# Shaping a minibinder against flavin reductase

The target is flavin reductase (NADPH), an enzyme that uses NADPH to reduce flavins. Its binding site in this design is a patch of helices, loops and strand residues that mixes hydrophobic side chains with histidines and positive charges.

Target sequence: MAVKKIAIFGATGRTGLTALAQAVQAGYEVTVLVRDASRLPPEGPQPAHVVVGDVLNAADVDKTVAGQDAVIVLLGTRNDLSPTTVMSEGTRNIVMAMKAHGVDKVVACTSAFLLWDPSKVPPHLQAVTNDHIRMHKVLQESGLKYVAVMPPHIGDQPLTGAYTVTLDGRGPSRVISKHDLGHFMLSCLTTDKYNGHCTYPSHQYD

Starting binder, 68 residues: SRLEAHLRAIDALVDKPEFAEHLRETERELGRALGKPGNLSYEELVSAFDIALDRFARAQGVPTSPDS

Every structure here is computed, and every binding outcome is inferred from those structures, never measured. Each mutant is made from the working design, the best binder so far, and compared with it. Only improvements are carried forward.

## Helix 3 and the start of helix 1

Binder D50, in helix 3, rests against target H153 and hydrogen-bonds to its backbone. Would you expect D50→P to destabilise the complex?

Prediction: Yes, the complex is likely destabilised. The mutant cannot be placed reliably on the target, perhaps because proline lacks a backbone NH and distorts the helix.

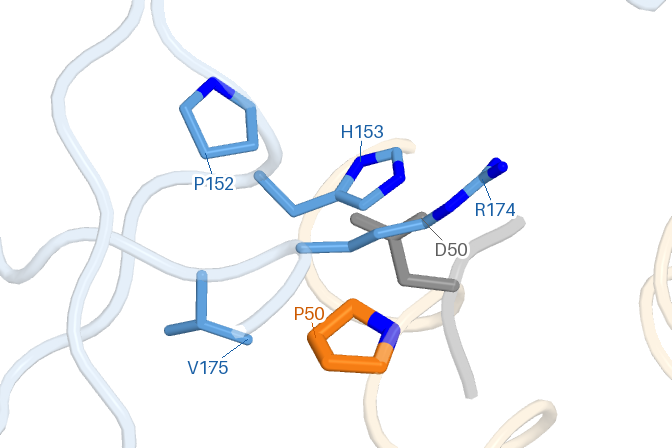
D50→P near target P152, H153, R174 and V175, with the old side chain gray, the new one orange and target residues blue. These views use one predicted model apiece and draw its polar contacts as dashes; a bond that most other predictions lack is treated as absent in the text.

Binder L45, also in helix 3, nestles against target L81, H124 and L125. Would L45→F make a stronger or a weaker candidate?

Prediction: Neither; it seems equivalent. F45 keeps the same partners, and binder D11 gains a backbone hydrogen bond with target K120. The patch appears to accept either hydrophobic side chain.

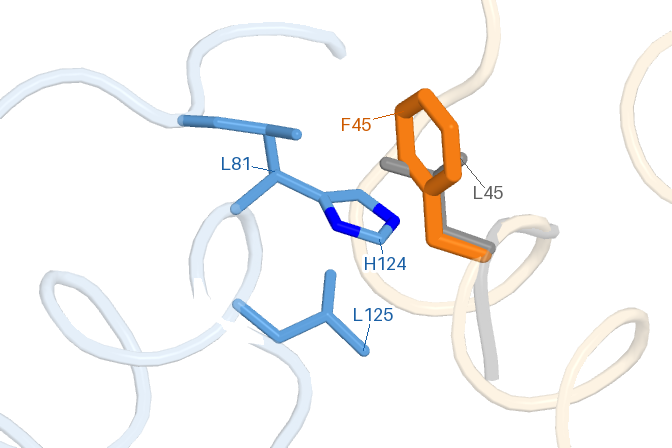
L45→F beside target L81, H124 and L125.

Binder S47 lies against target H153 and hydrogen-bonds to it. Is S47→N a gain, a loss or a wash?

Prediction: A wash. N47 reproduces both interactions, which may be why. Binder L3 also reaches target G171, and binder Y42 hydrogen-bonds to target S111, without evident benefit.

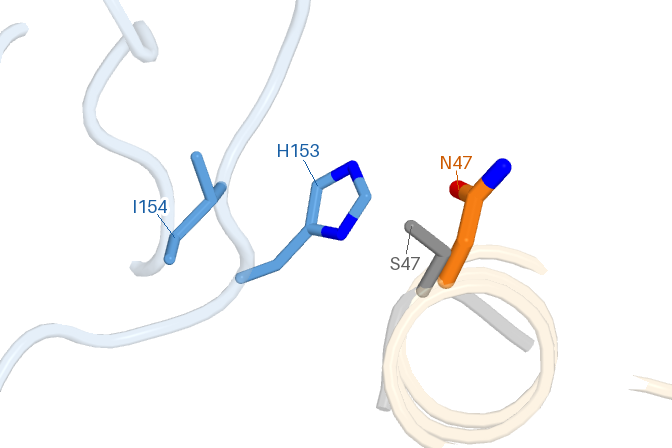
S47→N beside target H153 and I154.

Binder E4, in helix 1, only grazes target R170. Which way does affinity move with E4→Q?

Prediction: It is expected to stay put. Q4 grazes R170 too, suggesting that the negative charge contributes little.

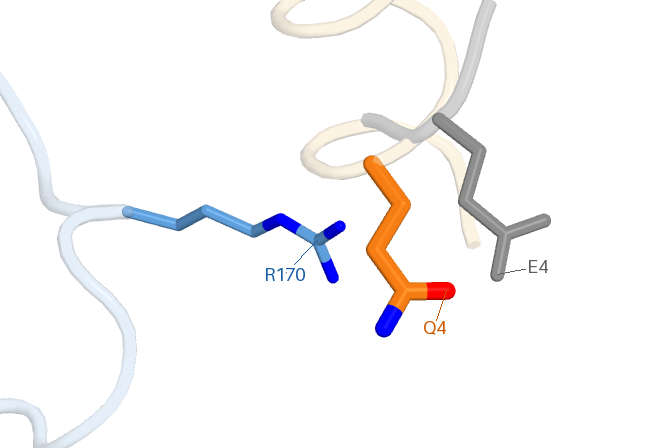
E4→Q near target R170.

## The start of helix 3 and the preceding loop

Binder Y42 sits among target L81, L125, V128 and H132 and hydrogen-bonds to T129. How does Y42→H stack up against the working design?

Prediction: Behind it, with no dependable bound arrangement. Histidine is smaller and more polar, so it may neither fill this largely hydrophobic pocket nor reach T129.

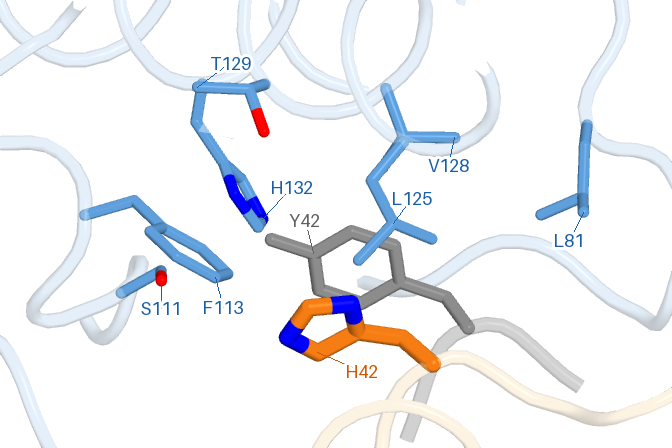
Y42→H overlaid on the working design's pose, among target L81, S111, F113, L125, V128, T129 and H132.

Binder K36, in the loop, brushes target N79. After K36→F, how well does the binder bind?

Prediction: Probably about as well as before. F36 finds no lasting partner on the target, so this position seems peripheral.

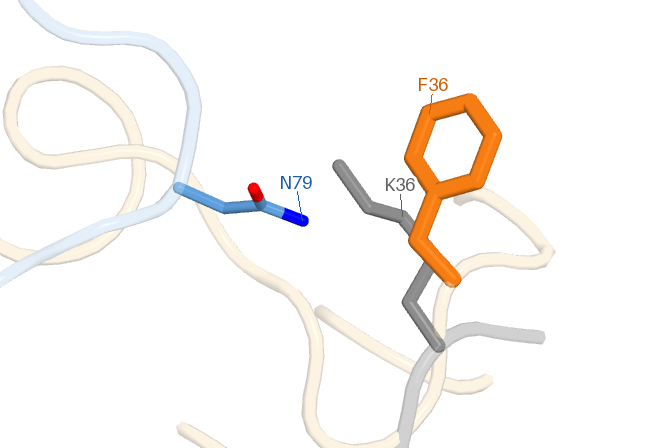
K36→F near target N79.

Binder L40, in the same loop, makes only glancing contact with target N79 and L81. Would you expect L40→K to destabilise the complex?

Prediction: Yes, it likely does, and the binder's placement becomes uncertain. Such faint contacts do not explain the loss; leucine might instead support the binder's own fold.

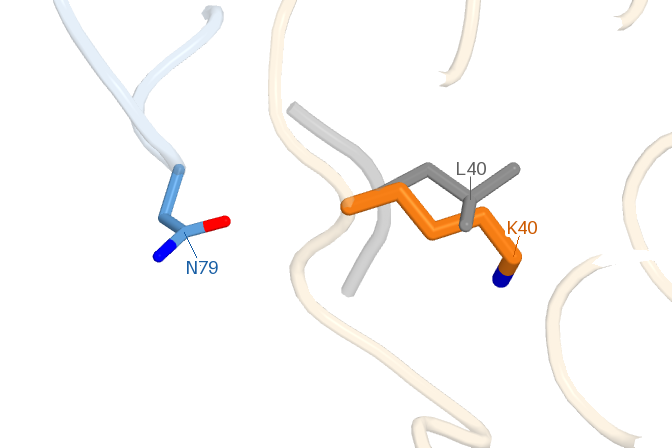
L40→K near target N79.

## Polar contacts at target H153 and K120

Binder D50 still touches target H153 and hydrogen-bonds to its backbone. Would D50→N make a stronger or a weaker candidate?

Prediction: Neither, it seems. N50 stays against H153 without the hydrogen bond, suggesting that both this bond and the charge are dispensable.

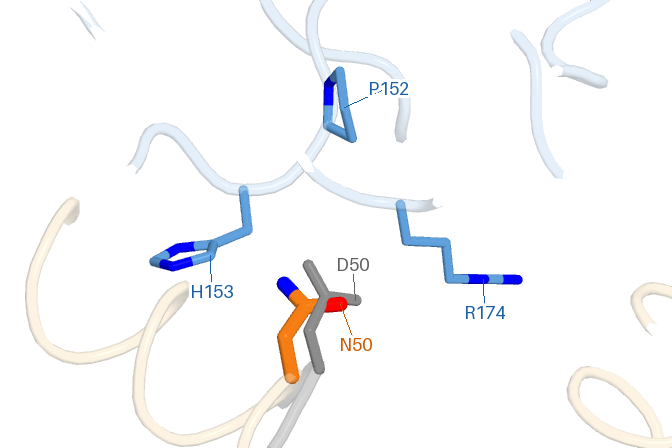
D50→N beside target P152, H153 and R174.

Binder S47 offers target H153 a small side chain and a hydrogen bond. A quick check on S47→Y: gain, loss or wash?

Prediction: Wash. Y47 leans on H153 but drops the hydrogen bond. Since serine, asparagine and tyrosine fare alike, the position appears tolerant of size.

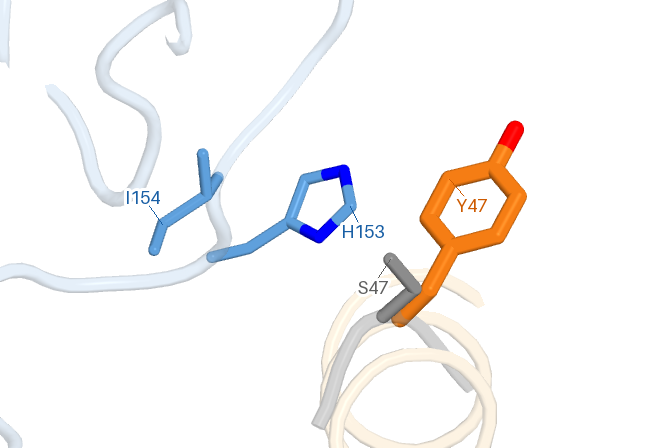
S47→Y beside target H153 and I154.

Binder D15, in helix 1, forms a salt bridge with target K120. In which direction does D15→G move affinity?

Prediction: Nowhere; modelled affinity holds about steady. G15 has no persistent target contact, and binder D11 comes near the like-charged target D117. The bridge may be worth little, as is common for ion pairs exposed to water.

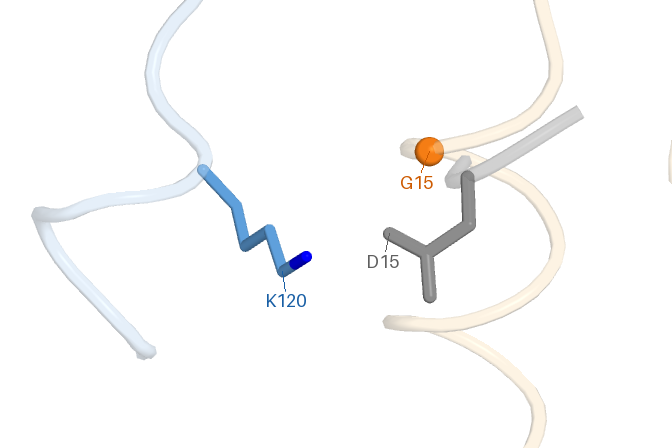
D15→G near target K120.

## The hydrophobic face of helix 3

Binder L53 lies against target R174. How does L53→E compare with the working design?

Prediction: It falls behind, and no clear binding position emerges. Although glutamate could pair with arginine, leucine may serve better by covering the arginine's hydrocarbon stem.

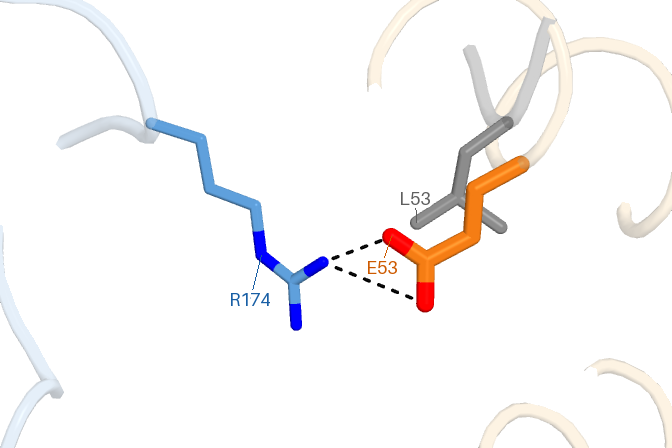
L53→E beside target R174.

Binder Y42 contacts target L81, L125, V128 and H132, with a hydrogen bond to T129. After Y42→R, how well does the binder bind?

Prediction: Probably less well than before. Its docking is uncertain, plausibly because a charge is costly to bury here. Together with the histidine mutant, this suggests a preference for a large, neutral ring.

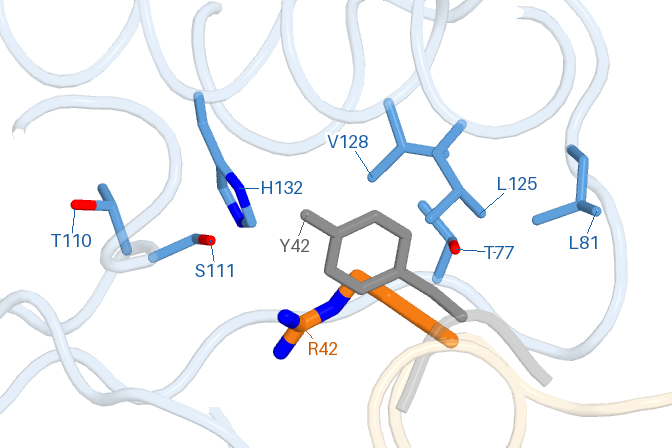
Y42→R overlaid on the working design's pose, among target T77, L81, T110, S111, L125, V128 and H132.

Binder F49 presses against target F113 and P122. Would you expect F49→E to destabilise the complex?

Prediction: Yes, it is likely destabilised, with no trustworthy fit to the target. A carboxylate probably gives up water without compensation against these two nonpolar rings.

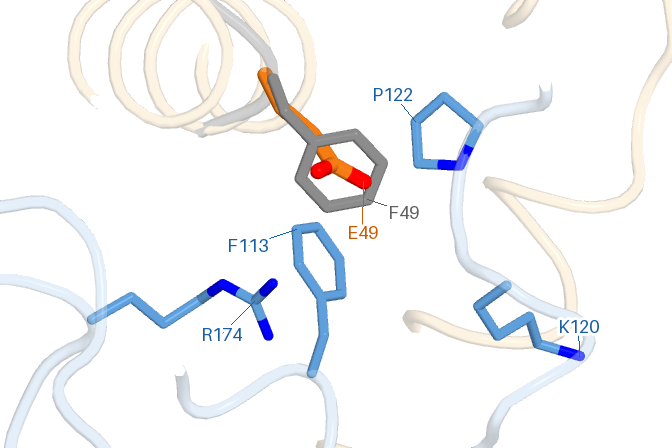
F49→E overlaid on the working design's pose, near target F113, K120, P122 and R174.

## Helix 3 along the target strand

Binder D50 meets the strand at target H153, hydrogen-bonding to its backbone. Would D50→H make a stronger or a weaker candidate?

Prediction: Stronger, it seems, and H50 joins the working design. It contacts target W116 as well as H153, though the hydrogen bond goes and binder E27 stops packing against target H124. A ring may suit these aromatic neighbours better than aspartate or asparagine does.

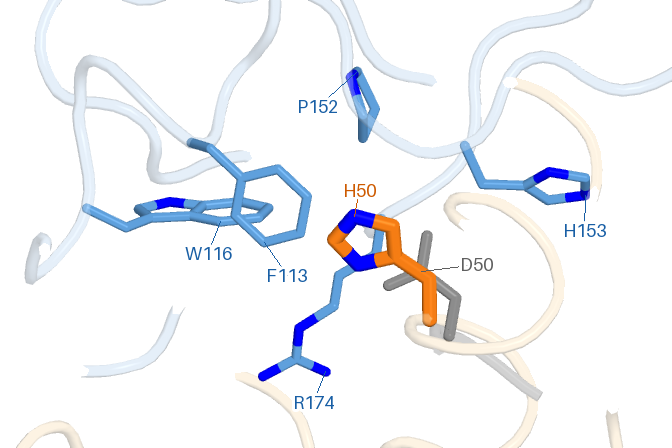
D50→H among target F113, W116, P152, H153 and R174.

Binder E43 forms a salt bridge with target R14. With H50 in place, is E43→Q a gain, a loss or a wash?

Prediction: A gain, so Q43 is kept. It trades the bridge for contact with target I154, where a neutral amide may sit more comfortably. Shifts elsewhere could also contribute: binder D11 leaves target K120 for a salt bridge with R170, binder V14 meets target W116, and binder N39 gains a backbone hydrogen bond with target N79.

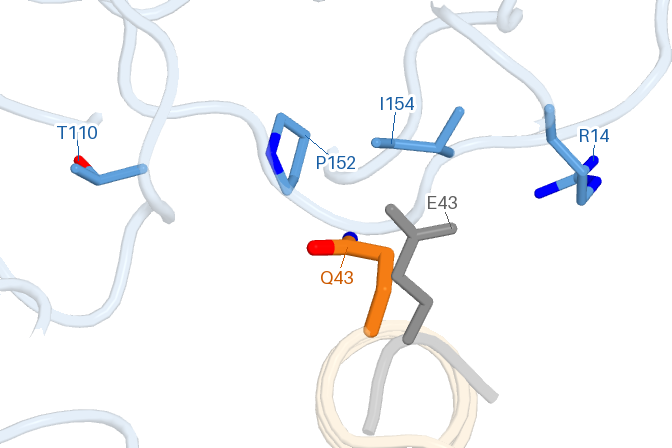
E43→Q among target R14, T110, P152 and I154.

In this working design, binder H50 touches target P152, H153 and R174. Which way does affinity move with H50→Q?

Prediction: Expected affinity moves sharply downward, and the bound position is no longer well defined. Glutamine can hydrogen-bond much as histidine does, so the flat ring may be what counts here. H50 stays.

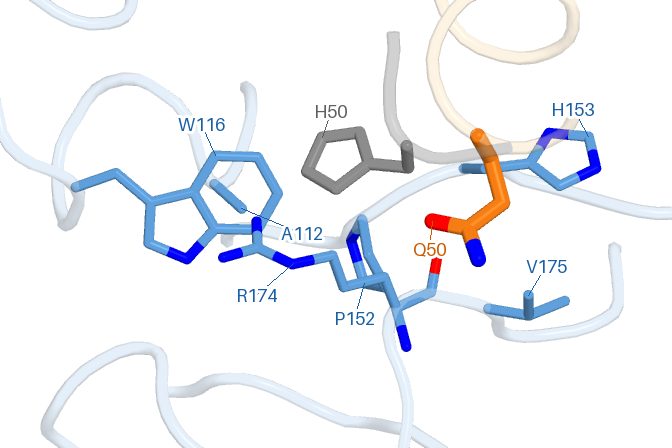
H50→Q among target A112, W116, P152, H153, R174 and V175.

## The target loop bearing R170 and R174

Binder L7, in helix 1, rests on target R170. How does L7→F stack up against the working design?

Prediction: Far ahead of it, and F7 is carried forward. Its partner is still R170, and an aromatic face may suit that positive side chain through a cation–π interaction. The contacts alone do not explain so large a gain: binder D11 loses its bridge to target R170, binder S41 its backbone hydrogen bond with target N79, and binder D54 its packing against target R174.

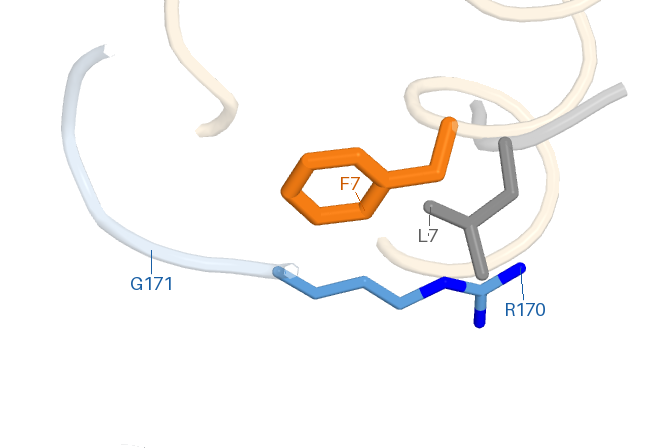
L7→F beside target R170 and G171.

Binder T64, in the tail loop, makes a backbone hydrogen bond with target R174. After T64→I, how well does the binder bind?

Prediction: Probably far less well than before, so T64 stays. I64 holds no consistent target contact. Binder L45 gains contact with target H124, but binder I10 and V14 lose their packing against target R174 and W116, respectively, and binder N39 loses a hydrogen bond to target N79. Threonine may hold the tail in a shape that lets its backbone reach the target.

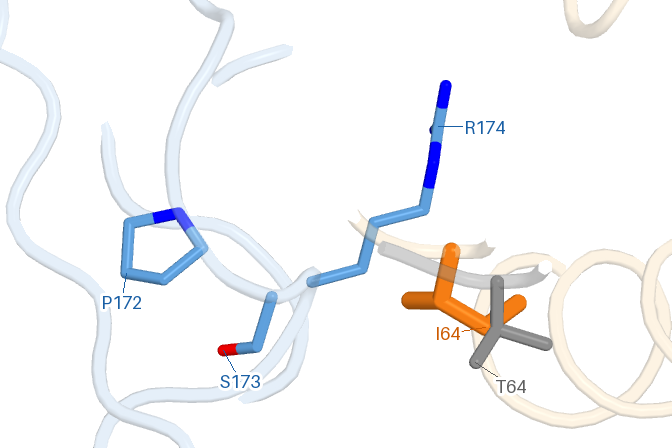
T64→I near target P172, S173 and R174.

## The whole interface

The best design combines D50→H, E43→Q and L7→F, and is predicted to bind far better than the starting binder, with a confidently modelled interface.

Final sequence: SRLEAHFRAIDALVDKPEFAEHLRETERELGRALGKPGNLSYQELVSAFHIALDRFARAQGVPTSPDS

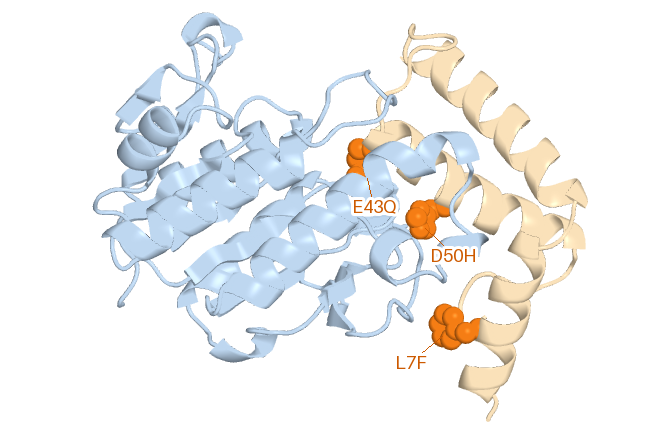
The final complex, with the target pale blue, the binder pale orange and the side chains changed by L7→F, E43→Q and D50→H as orange spheres.

What does this target want from a binder? The predictions favor an interface carried by large side chains on helix 3. Binder Y42 fills the pocket at target L125, V128 and H132 while hydrogen-bonding to S111 and T129. Binder F49 supplies a nonpolar ring for target F113, W116 and P122, and binder L53 a hydrophobic surface for target W116 and R174.

Along the target's P152 to I154 stretch, they favor histidine at binder position 50 and neutral glutamine at 43. At the target's arginine-bearing loop, they favor an aromatic ring at binder position 7, against R170, and threonine at 64, beside R174. Binder positions 4, 15, 36, 45 and 47 tolerate the substitutions tried without predicted gain.

The predictions argue against proline or glutamine at binder position 50, histidine at 42, isoleucine at 64, and the charged replacements tried at 40, 42, 49 and 53. Despite the site's positive charges, they favor well-fitted rings and hydrophobic packing over simply offering it acidic side chains.